# A nanobody against an AraC/XylS-type helix-turn-helix protein

A cysteine sat partway along one helix of our target, with a tyrosine, an arginine and an aspartate close around it. That target was an HTH araC/xylS-type domain-containing protein from an unclassified Luteitalea, and the sequence may represent just one of its domains.

The target: MEAAVRQAATFVEANAEQPMSVDDIASACGLHVRTLYRNFNSEFRLSPKRYLRRCRLDRIRADLLVARPGLTVTTVAIRHGVTHLGRFAREYAAAFGEPPSATLRRAREAIGAPGAALAPTLPSGQ

The starting nanobody: QVQLVESGGGLVQAGGSLRLSCAASGSISDNSVMGWYRQAPGKQRELVAAIGYYGRPAYADSVKGRFTLSRDNAKNTVYLQMNSLKPEDTAVYYCNVFSPRIYWGQGTQVTVSS

Predicted starting complex, target first:
């Protein structure tokens, strides 16, 4: 049971950038779709489809934080199979509390500024 | 508020390995991204690796294939396994949490001798 859920999660993570149905996930782990839903909710508090979407969103956010020169929200989103940019932006904001453009802007500011290391205080005796 | 405690830095011979860890205390949500930045003397701070609550990590090109970032959500902890270390990996390594406020650790020194 737990091993099959871990296998399904591994399958989703390995294939998150490709089209994938809930049936594909169930087949990969040898579970009936109903059992897959129950097990994902128990382990992750998410449906398999929401888990897949969250994996994609989390990877996009991590790529934005790398903030390579010339990278845009659009280029990262397209690389990860996003076809509806407006819907993506709303889903991203719902998941992370800010639009993806804000993540990229703040990542570039963090790279350019030392952040918490700008003026580290002396040891705790201060 | 989130406080970050880094460990695992030190001195190692070229070709060696180190494992950094960073534990976040306080409240951290499933919308957070945790990761590592580094800054060598006289150089600009750069992202090393970042990982969301779910999914796979992203890596800087300079460390891809040598470093592995993992996250234990139950412990609010990230680990950076650094293999095949080179002198150019010498830097202060800073843990970072983005959620949506930015939190930084105090840094841990990694020194790779030739």
């Amino acid at each position: 049971m737990e091993a099959a859920v871990r296998q399904a999660a591994t399958f989703v993570e390995a294939n998150a950038e490709q089209p994938m149905s809930v049936d594909d996930i169930a087949s990969a782990c040898g579970l009936h779709v109903r059992t897959l839903y129950r097990n994902f909710n128990s382990e992750f508090r998410l449906s398999p489809k929401r888990y897949l979407r969250r994996c994609r969103l989390d990877r996009i956010r991590a790529d934005l934080l790398v903030a390579r020169p010339g990278l845009t929200v659009t280029t990262v989103a397209i690389r990860h199979g996003v076809t509806h940019l407006g819907r993506f932006a709303r889903e991203y904001a719902a998941a992370f509390g800010e639009p993806p453009s804000a993540t990229l802007r703040r990542a570039r500011e963090a790279i350019g500024a030392p952040g918490a290391a700008l003026a580290p205080t002396l040891p705790s005796g201060q | 508020q989130v406080q970050l405690v880094e460990s695992g830095g030190g001195l190692v011979q070229a070709g060696g390995s180190l494992r950094l860890s960073c534990a976040a205390s306080g409240s951290i949500s499933d919308n957070s991204v945790m990761g590592w930045y580094r800054q060598a003397p006289g150089k600009q701070r750069e992202l090393v690796a970042a990982i969301g609550y779910y999914g796979r990590p992203a890596y800087a090109d300079s460390v891809k294939g040598r470093f592995t970032l993992s996250r234990d959500n139950a412990k609010n902890t990230v680990y950076l396994q650094m293999n095949s270390l080179k002198p150019e990996d010498t830097a202060v390594y800073y843990c970072n949490v983005f959620s949506p406020r930015i939190y930084w650790g105090q840094g841990t020194q990694v020194t790779v001798s030739s």

However plausible they look, all the structures and binding effects here were computed, and none was measured. Numbering runs sequentially along each chain and follows no antibody scheme. Edits always refer to the binder. Our first running best was the starting nanobody, which could not be placed reliably on the target.

## 1. D30N

We began in CDR1 with D30N, and predicted affinity stayed about level. The new asparagine was modelled with a backbone hydrogen bond to target R54, but the start offered no dependable structure for comparison. We kept the aspartate.

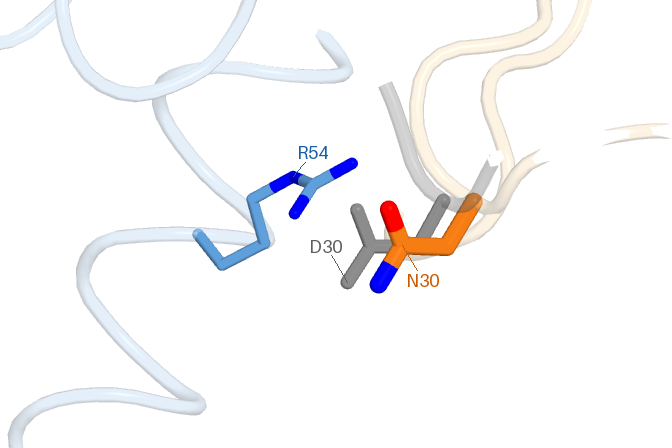
D30N is shown beside target R54, with the old side chain gray, the new one orange and target residues blue, as in all the close-ups. In every panel, a dashed line is a polar contact in that particular model; the text counts only contacts that most of the models share.

## 2. S99E

S99E, in CDR3, outperformed the start in silico. The complex could now be modelled with confidence, with the glutamate just grazing target R61 and R106. A negative charge may have suited this arginine-rich surface, although such light contact hardly explained the gain. This variant became the running best.

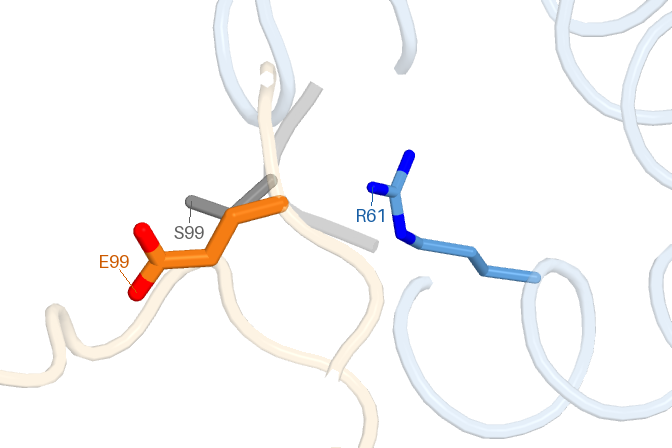
S99E is shown with target R61.

## 3. D30Y

Back in CDR1, D30Y came out behind in the prediction. In the running best, binder D30 made both a salt bridge and a backbone hydrogen bond with target R54. With tyrosine, the binder had no reliable placement. Since asparagine had been tolerated earlier, though in a different background, the added bulk may have mattered as well as the missing charge. D30 stayed.

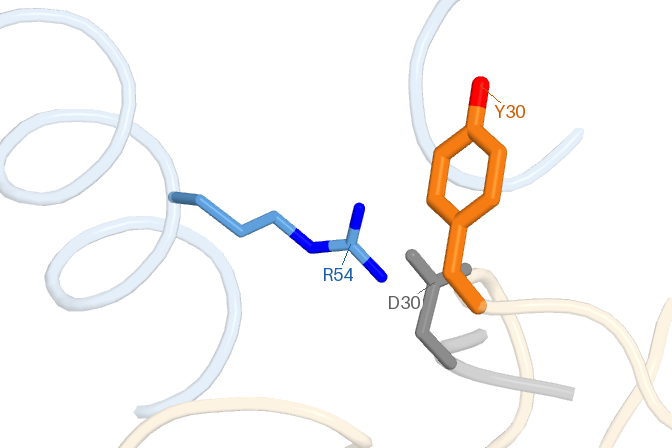
D30Y is shown with target R54.

## 4. Y54F+F98Y

Next came Y54F in CDR2 with F98Y in CDR3, a pair the calculation favored. In effect, a hydroxyl moved from one loop to the other. Binder F54 lay where the tyrosine had, against target L46, Y51, R54, C55 and D58, and kept the backbone hydrogen bond to D58.

Binder Y98 retained contact with target L65 and R106, traded R61 for E98 and T103, and formed a hydrogen bond to E98. That bond was an attractive explanation, but neither edit was tested alone. Both went into the running best.

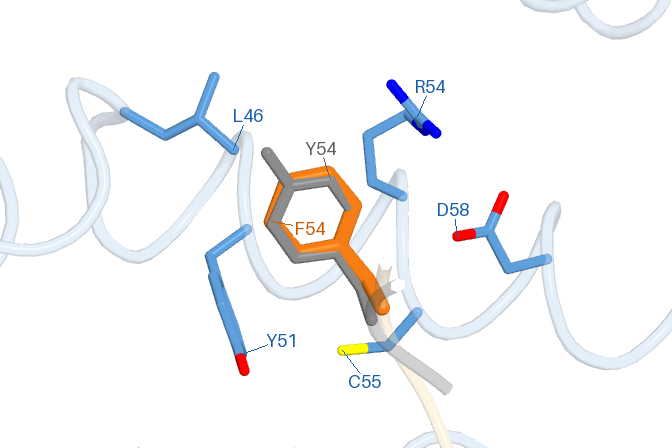
Y54F is shown among target L46, Y51, R54, C55 and D58.

## 5. F54I

With F54I, predicted affinity decreased. The isoleucine still met target Y51, R54 and C55 and held the backbone hydrogen bond to D58, but it no longer nestled against L46 or D58. Hydrophobicity alone was apparently not enough: a short, branched side chain probably covered this patch less well than a flat ring. We kept F54.

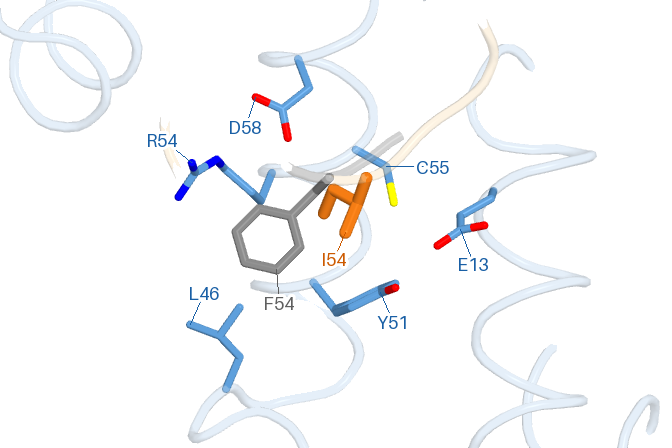
F54I is shown with target E13, L46, Y51, R54, C55 and D58.

## 6. Y53R+F54Y+Y98F

The triple edit Y53R+F54Y+Y98F underperformed in silico, and its position on the target became uncertain. It undid both edits of variant 4 and put an arginine in CDR2 where binder Y53 had brushed target R54 and D58. A positive charge near R54 may have been unwelcome, but the two reversions could have accounted for the decline by themselves. None was carried forward.

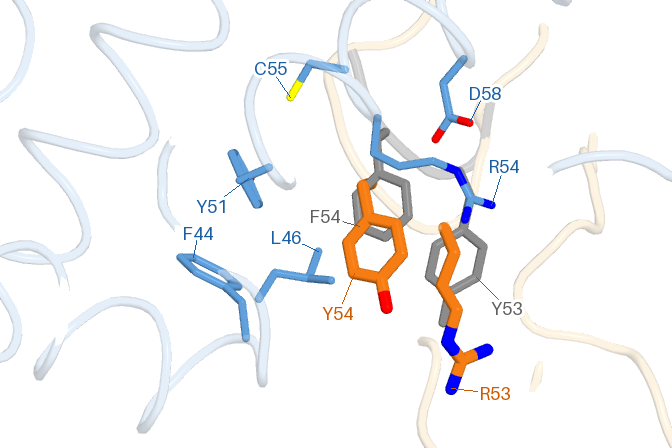
F54Y and Y53R are shown with target F44, L46, Y51, R54, C55 and D58.

## 7. F54Y+G55A

F54Y+G55A, both in CDR2, came out far behind in the prediction. Binder G55 had sat lightly against target E13 and C55, next to the well-seated F54, and the variant had no trustworthy arrangement to examine. Glycine allows tight approaches and backbone angles that even alanine resists, so the loop may have needed it. The restored hydroxyl could also have contributed. We dropped both.

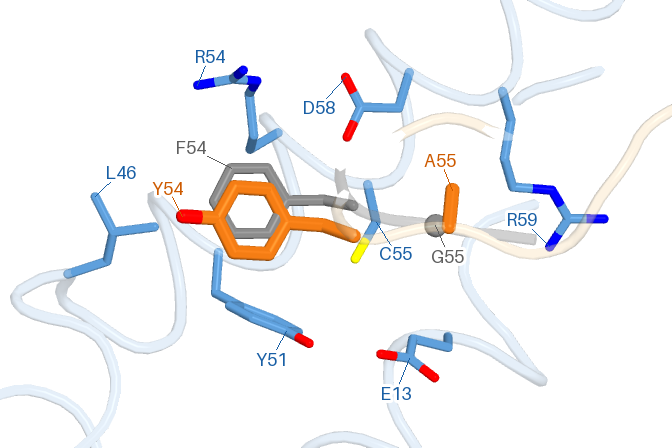
F54Y and G55A are shown with target E13, L46, Y51, R54, C55, D58 and R59.

## 8. N31R

N31R, in CDR1, increased predicted affinity. The asparagine had made a backbone hydrogen bond to target R61 and rested against F96. Arginine preserved both, then reached farther, lying along target A95 and hydrogen-bonding to the backbone of A94 and A95.

Those residues sat near the end of a helix, where exposed carbonyl oxygens often welcome a positively charged donor. That probably explained why an arginine fitted on a surface already rich in them. R31 joined the running best.

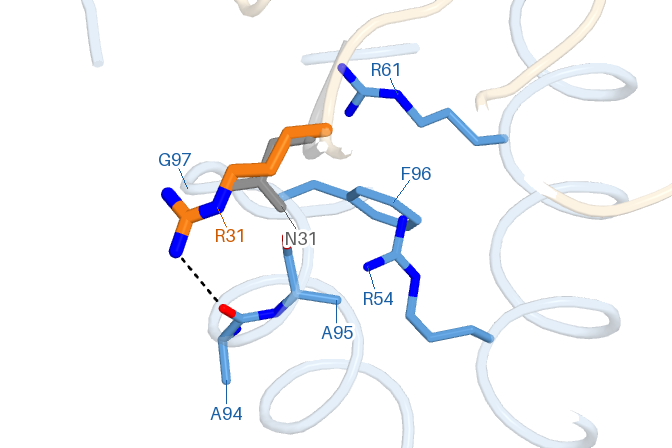
N31R is shown with target R54, R61, A94, A95, F96 and G97.

## 9. G55K+Y59Q+P100G

The calculation strongly disfavored G55K+Y59Q+P100G, and no binding mode could be assigned with confidence. In the running best, binder Y59 in CDR2 made a backbone hydrogen bond to target R68. Binder P100 in CDR3 made one to target R106 and leaned on E98. We could not divide the blame, although this was the second large decline to involve replacing binder G55. All three edits were discarded.

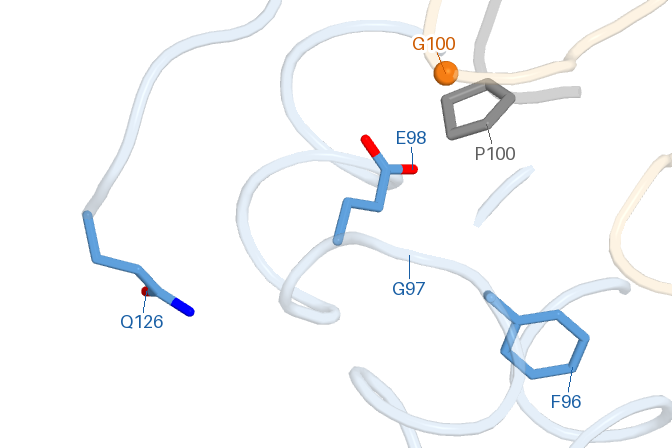
P100G is shown with target F96, G97, E98 and Q126.

## 10. V33A

V33A, in CDR1, came out ahead in the prediction. Valine had pressed against target R61 and L65, whereas alanine only skimmed them. The gains appeared nearby: binder S32 formed a backbone hydrogen bond to target R61, and binder A50 met L65, although binder Y98 lost its contact with R61. Trimming the side chain seemed to let its neighbors settle closer. A33 was carried forward.

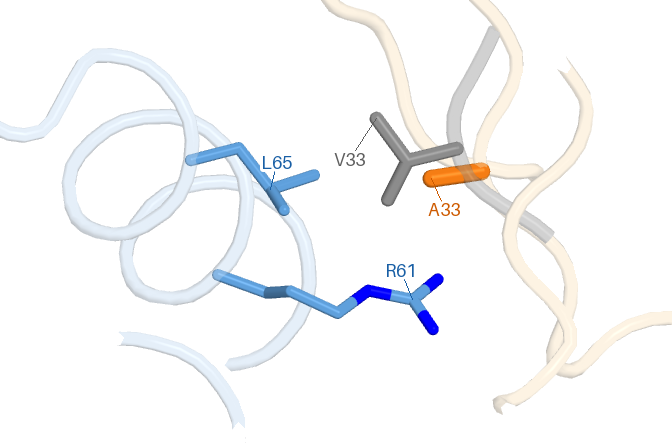
V33A is shown with target R61 and L65.

## 11. G52E+R56Y

G52E+R56Y, in CDR2, left predicted affinity about where it was. Binder G52 had hardly reached target D58 and R61. Glutamate lay against both and formed a salt bridge with R61, but also brought its charge close to that of D58. At binder position 56, tyrosine gave up target E13, removed a like-charge encounter with R59, and settled against D58, R59 and A62.

Elsewhere, binder F54 gained target F44, while binder S32 lost its bond to R61 and binder A50 lost A62 and L65. Gains and losses may simply have cancelled. The running best was unchanged.

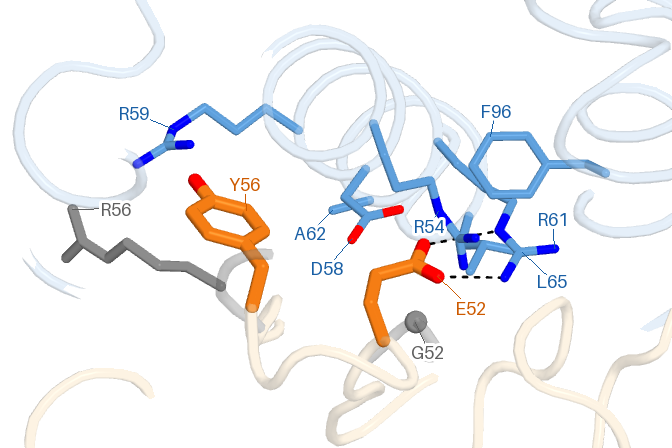
R56Y and G52E are shown with target R54, D58, R59, R61, A62, L65 and F96.

## 12. A33V+Y98F

Two reversions, A33V+Y98F, underperformed the running best in silico. Valine again pressed on target R61 and L65, and the bond from binder S32 to R61 disappeared, mirroring variant 10. Phenylalanine picked up target R61 and T103 but could not hydrogen-bond to E98, which binder P100 also left. A new backbone bond from binder E99 to target R106 apparently did not compensate. Because the valine might have explained the decline alone, the hydroxyl's value remained uncertain. We kept A33 and Y98.

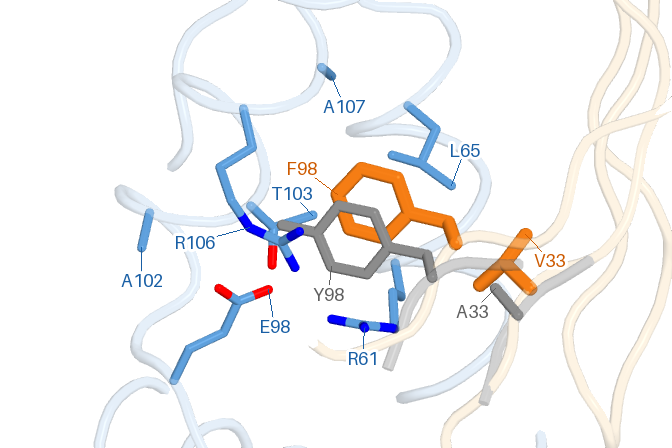
Y98F and A33V are shown with target R61, L65, E98, A102, T103, R106 and A107.

## 13. R56Q

R56Q made no real difference in the prediction. Glutamine kept the contact with target E13 and removed the positive charge near target R59. Together with variant 11, this suggested that the apparent repulsion cost little and that binder position 56 was fairly tolerant. R56 remained.

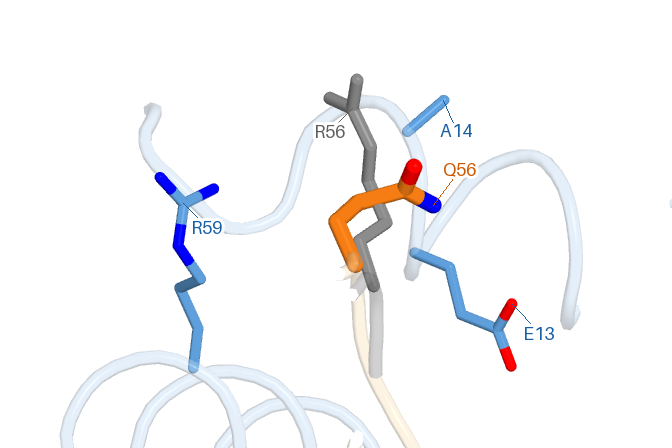
R56Q is shown with target E13, A14 and R59.

## 14. F54Y+P100G

Predicted affinity decreased with F54Y+P100G. The tyrosine kept target Y51, R54, C55 and the backbone bond to D58, lying closer against D58 but losing L46. Glycine at binder position 100 kept the backbone bond to target R106 and lost contact with E98. Either a shifted ring or a more flexible CDR3 could have been responsible, and we adopted neither edit.

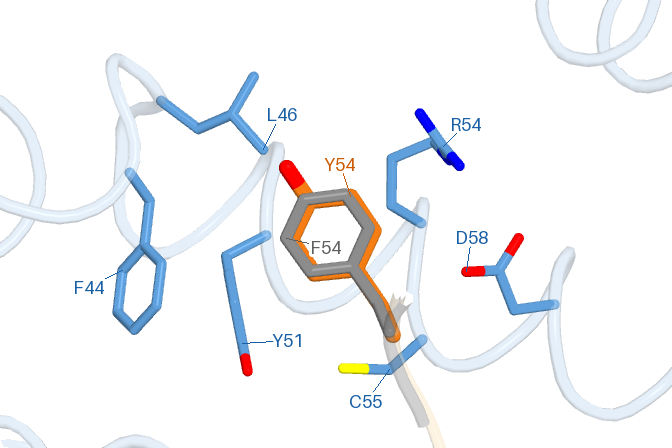
F54Y is shown with target F44, L46, Y51, R54, C55 and D58.

## 15. S32W+A33Y

S32W+A33Y, in CDR1, underperformed by a wide margin in silico. Two large rings replaced the serine whose backbone bonded to target R61 and the alanine that skimmed R61 and L65. No convincing complex emerged. Crowding seemed likely, in keeping with the advantage of alanine over valine, though we could not say which ring mattered more. Both small residues stayed.

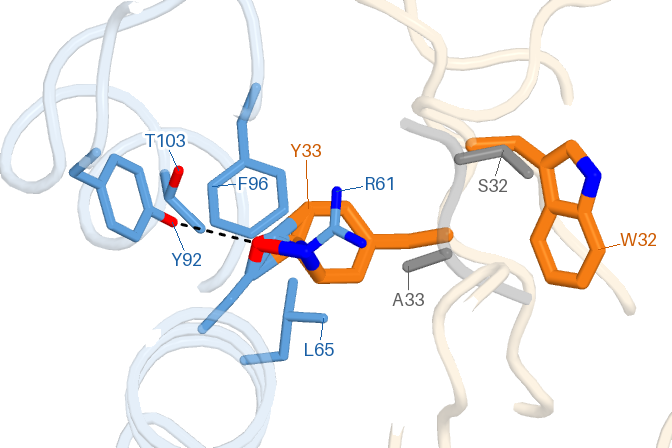
A33Y and S32W are shown with target R61, L65, Y92, F96 and T103.

## 16. Y59G+P100D+I102S

Y59G in CDR2, together with P100D+I102S in CDR3, was favored by the calculation. The edited residues themselves touched little. Binder G59 lost the backbone bond to target R68 and only grazed V66 and R68. Binder D100 gave up the proline's contact with target E98 and its bond to R106. It now just brushed R106, as did binder S102, where isoleucine had made no consistent contact.

Their neighbors, however, gained hydrogen bonds to target R106, one from binder Y98 and one from the backbone of E99, while binder A50 lost target A62. CDR3 may have resettled around that arginine, perhaps helped by the extra negative charge, but no single edit could take the credit. All three were kept.

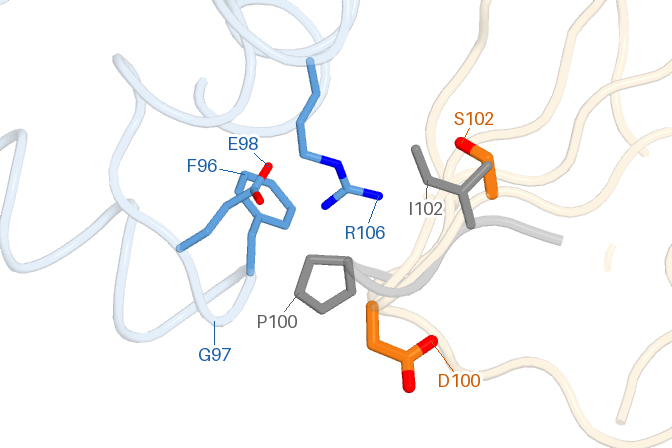
P100D and I102S are shown with target F96, G97, E98 and R106.

## What this target wants from a binder

Variant 16 was the overall best. It carried N31R+V33A+Y54F+Y59G+F98Y+S99E+P100D+I102S, had a confidently modelled interface, and came out far ahead of the start in the prediction.

Its sequence: QVQLVESGGGLVQAGGSLRLSCAASGSISDRSAMGWYRQAPGKQRELVAAIGYFGRPAGADSVKGRFTLSRDNAKNTVYLQMNSLKPEDTAVYYCNVYEDRSYWGQGTQVTVSS

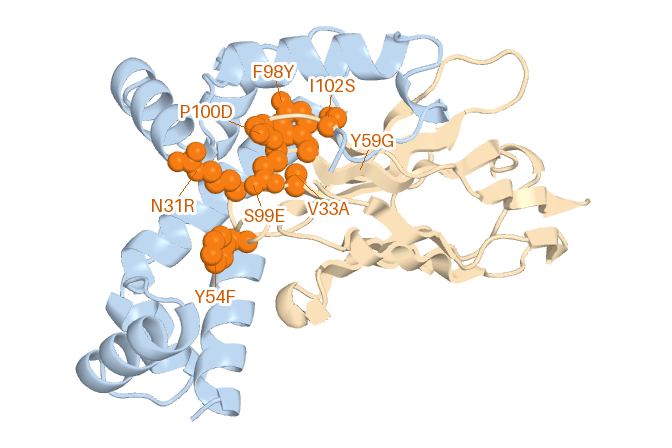
The final complex is shown with the target pale blue, the binder pale orange and side chains that differ from the start as orange spheres.

In CDR1, the predictions favored a long hydrogen-bond donor, binder R31, reaching the backbone of target A94 and A95. Small residues at binder positions 32 and 33 suited the approach to target R61, and the compact, polar D30 lay by target R54.

In CDR2, they favored an aromatic ring at binder position 54, with phenylalanine covering the patch around target C55, Y51 and L46, and a glycine beside it. In CDR3, they favored binder Y98 spanning target L65, E98 and R106, followed by the acidic E99. The preferences for F54 over tyrosine and Y98 over phenylalanine, like those for G55 and S32, rested on combined edits.

The unedited framework also carried part of the modelled interface. Binder Y37, R45 and W104 gathered around target A110, binder L47 lay against target L65 and V66, and binder D61 formed a salt bridge with target R68.

The predictions argued against bulky rings at binder positions 30, 32 and 33, against isoleucine at 54 and, more tentatively, against any side chain at 55. Above all, they favored leaving room for backbone hydrogen bonds to the target's arginines, even when an edited side chain touched less as a result.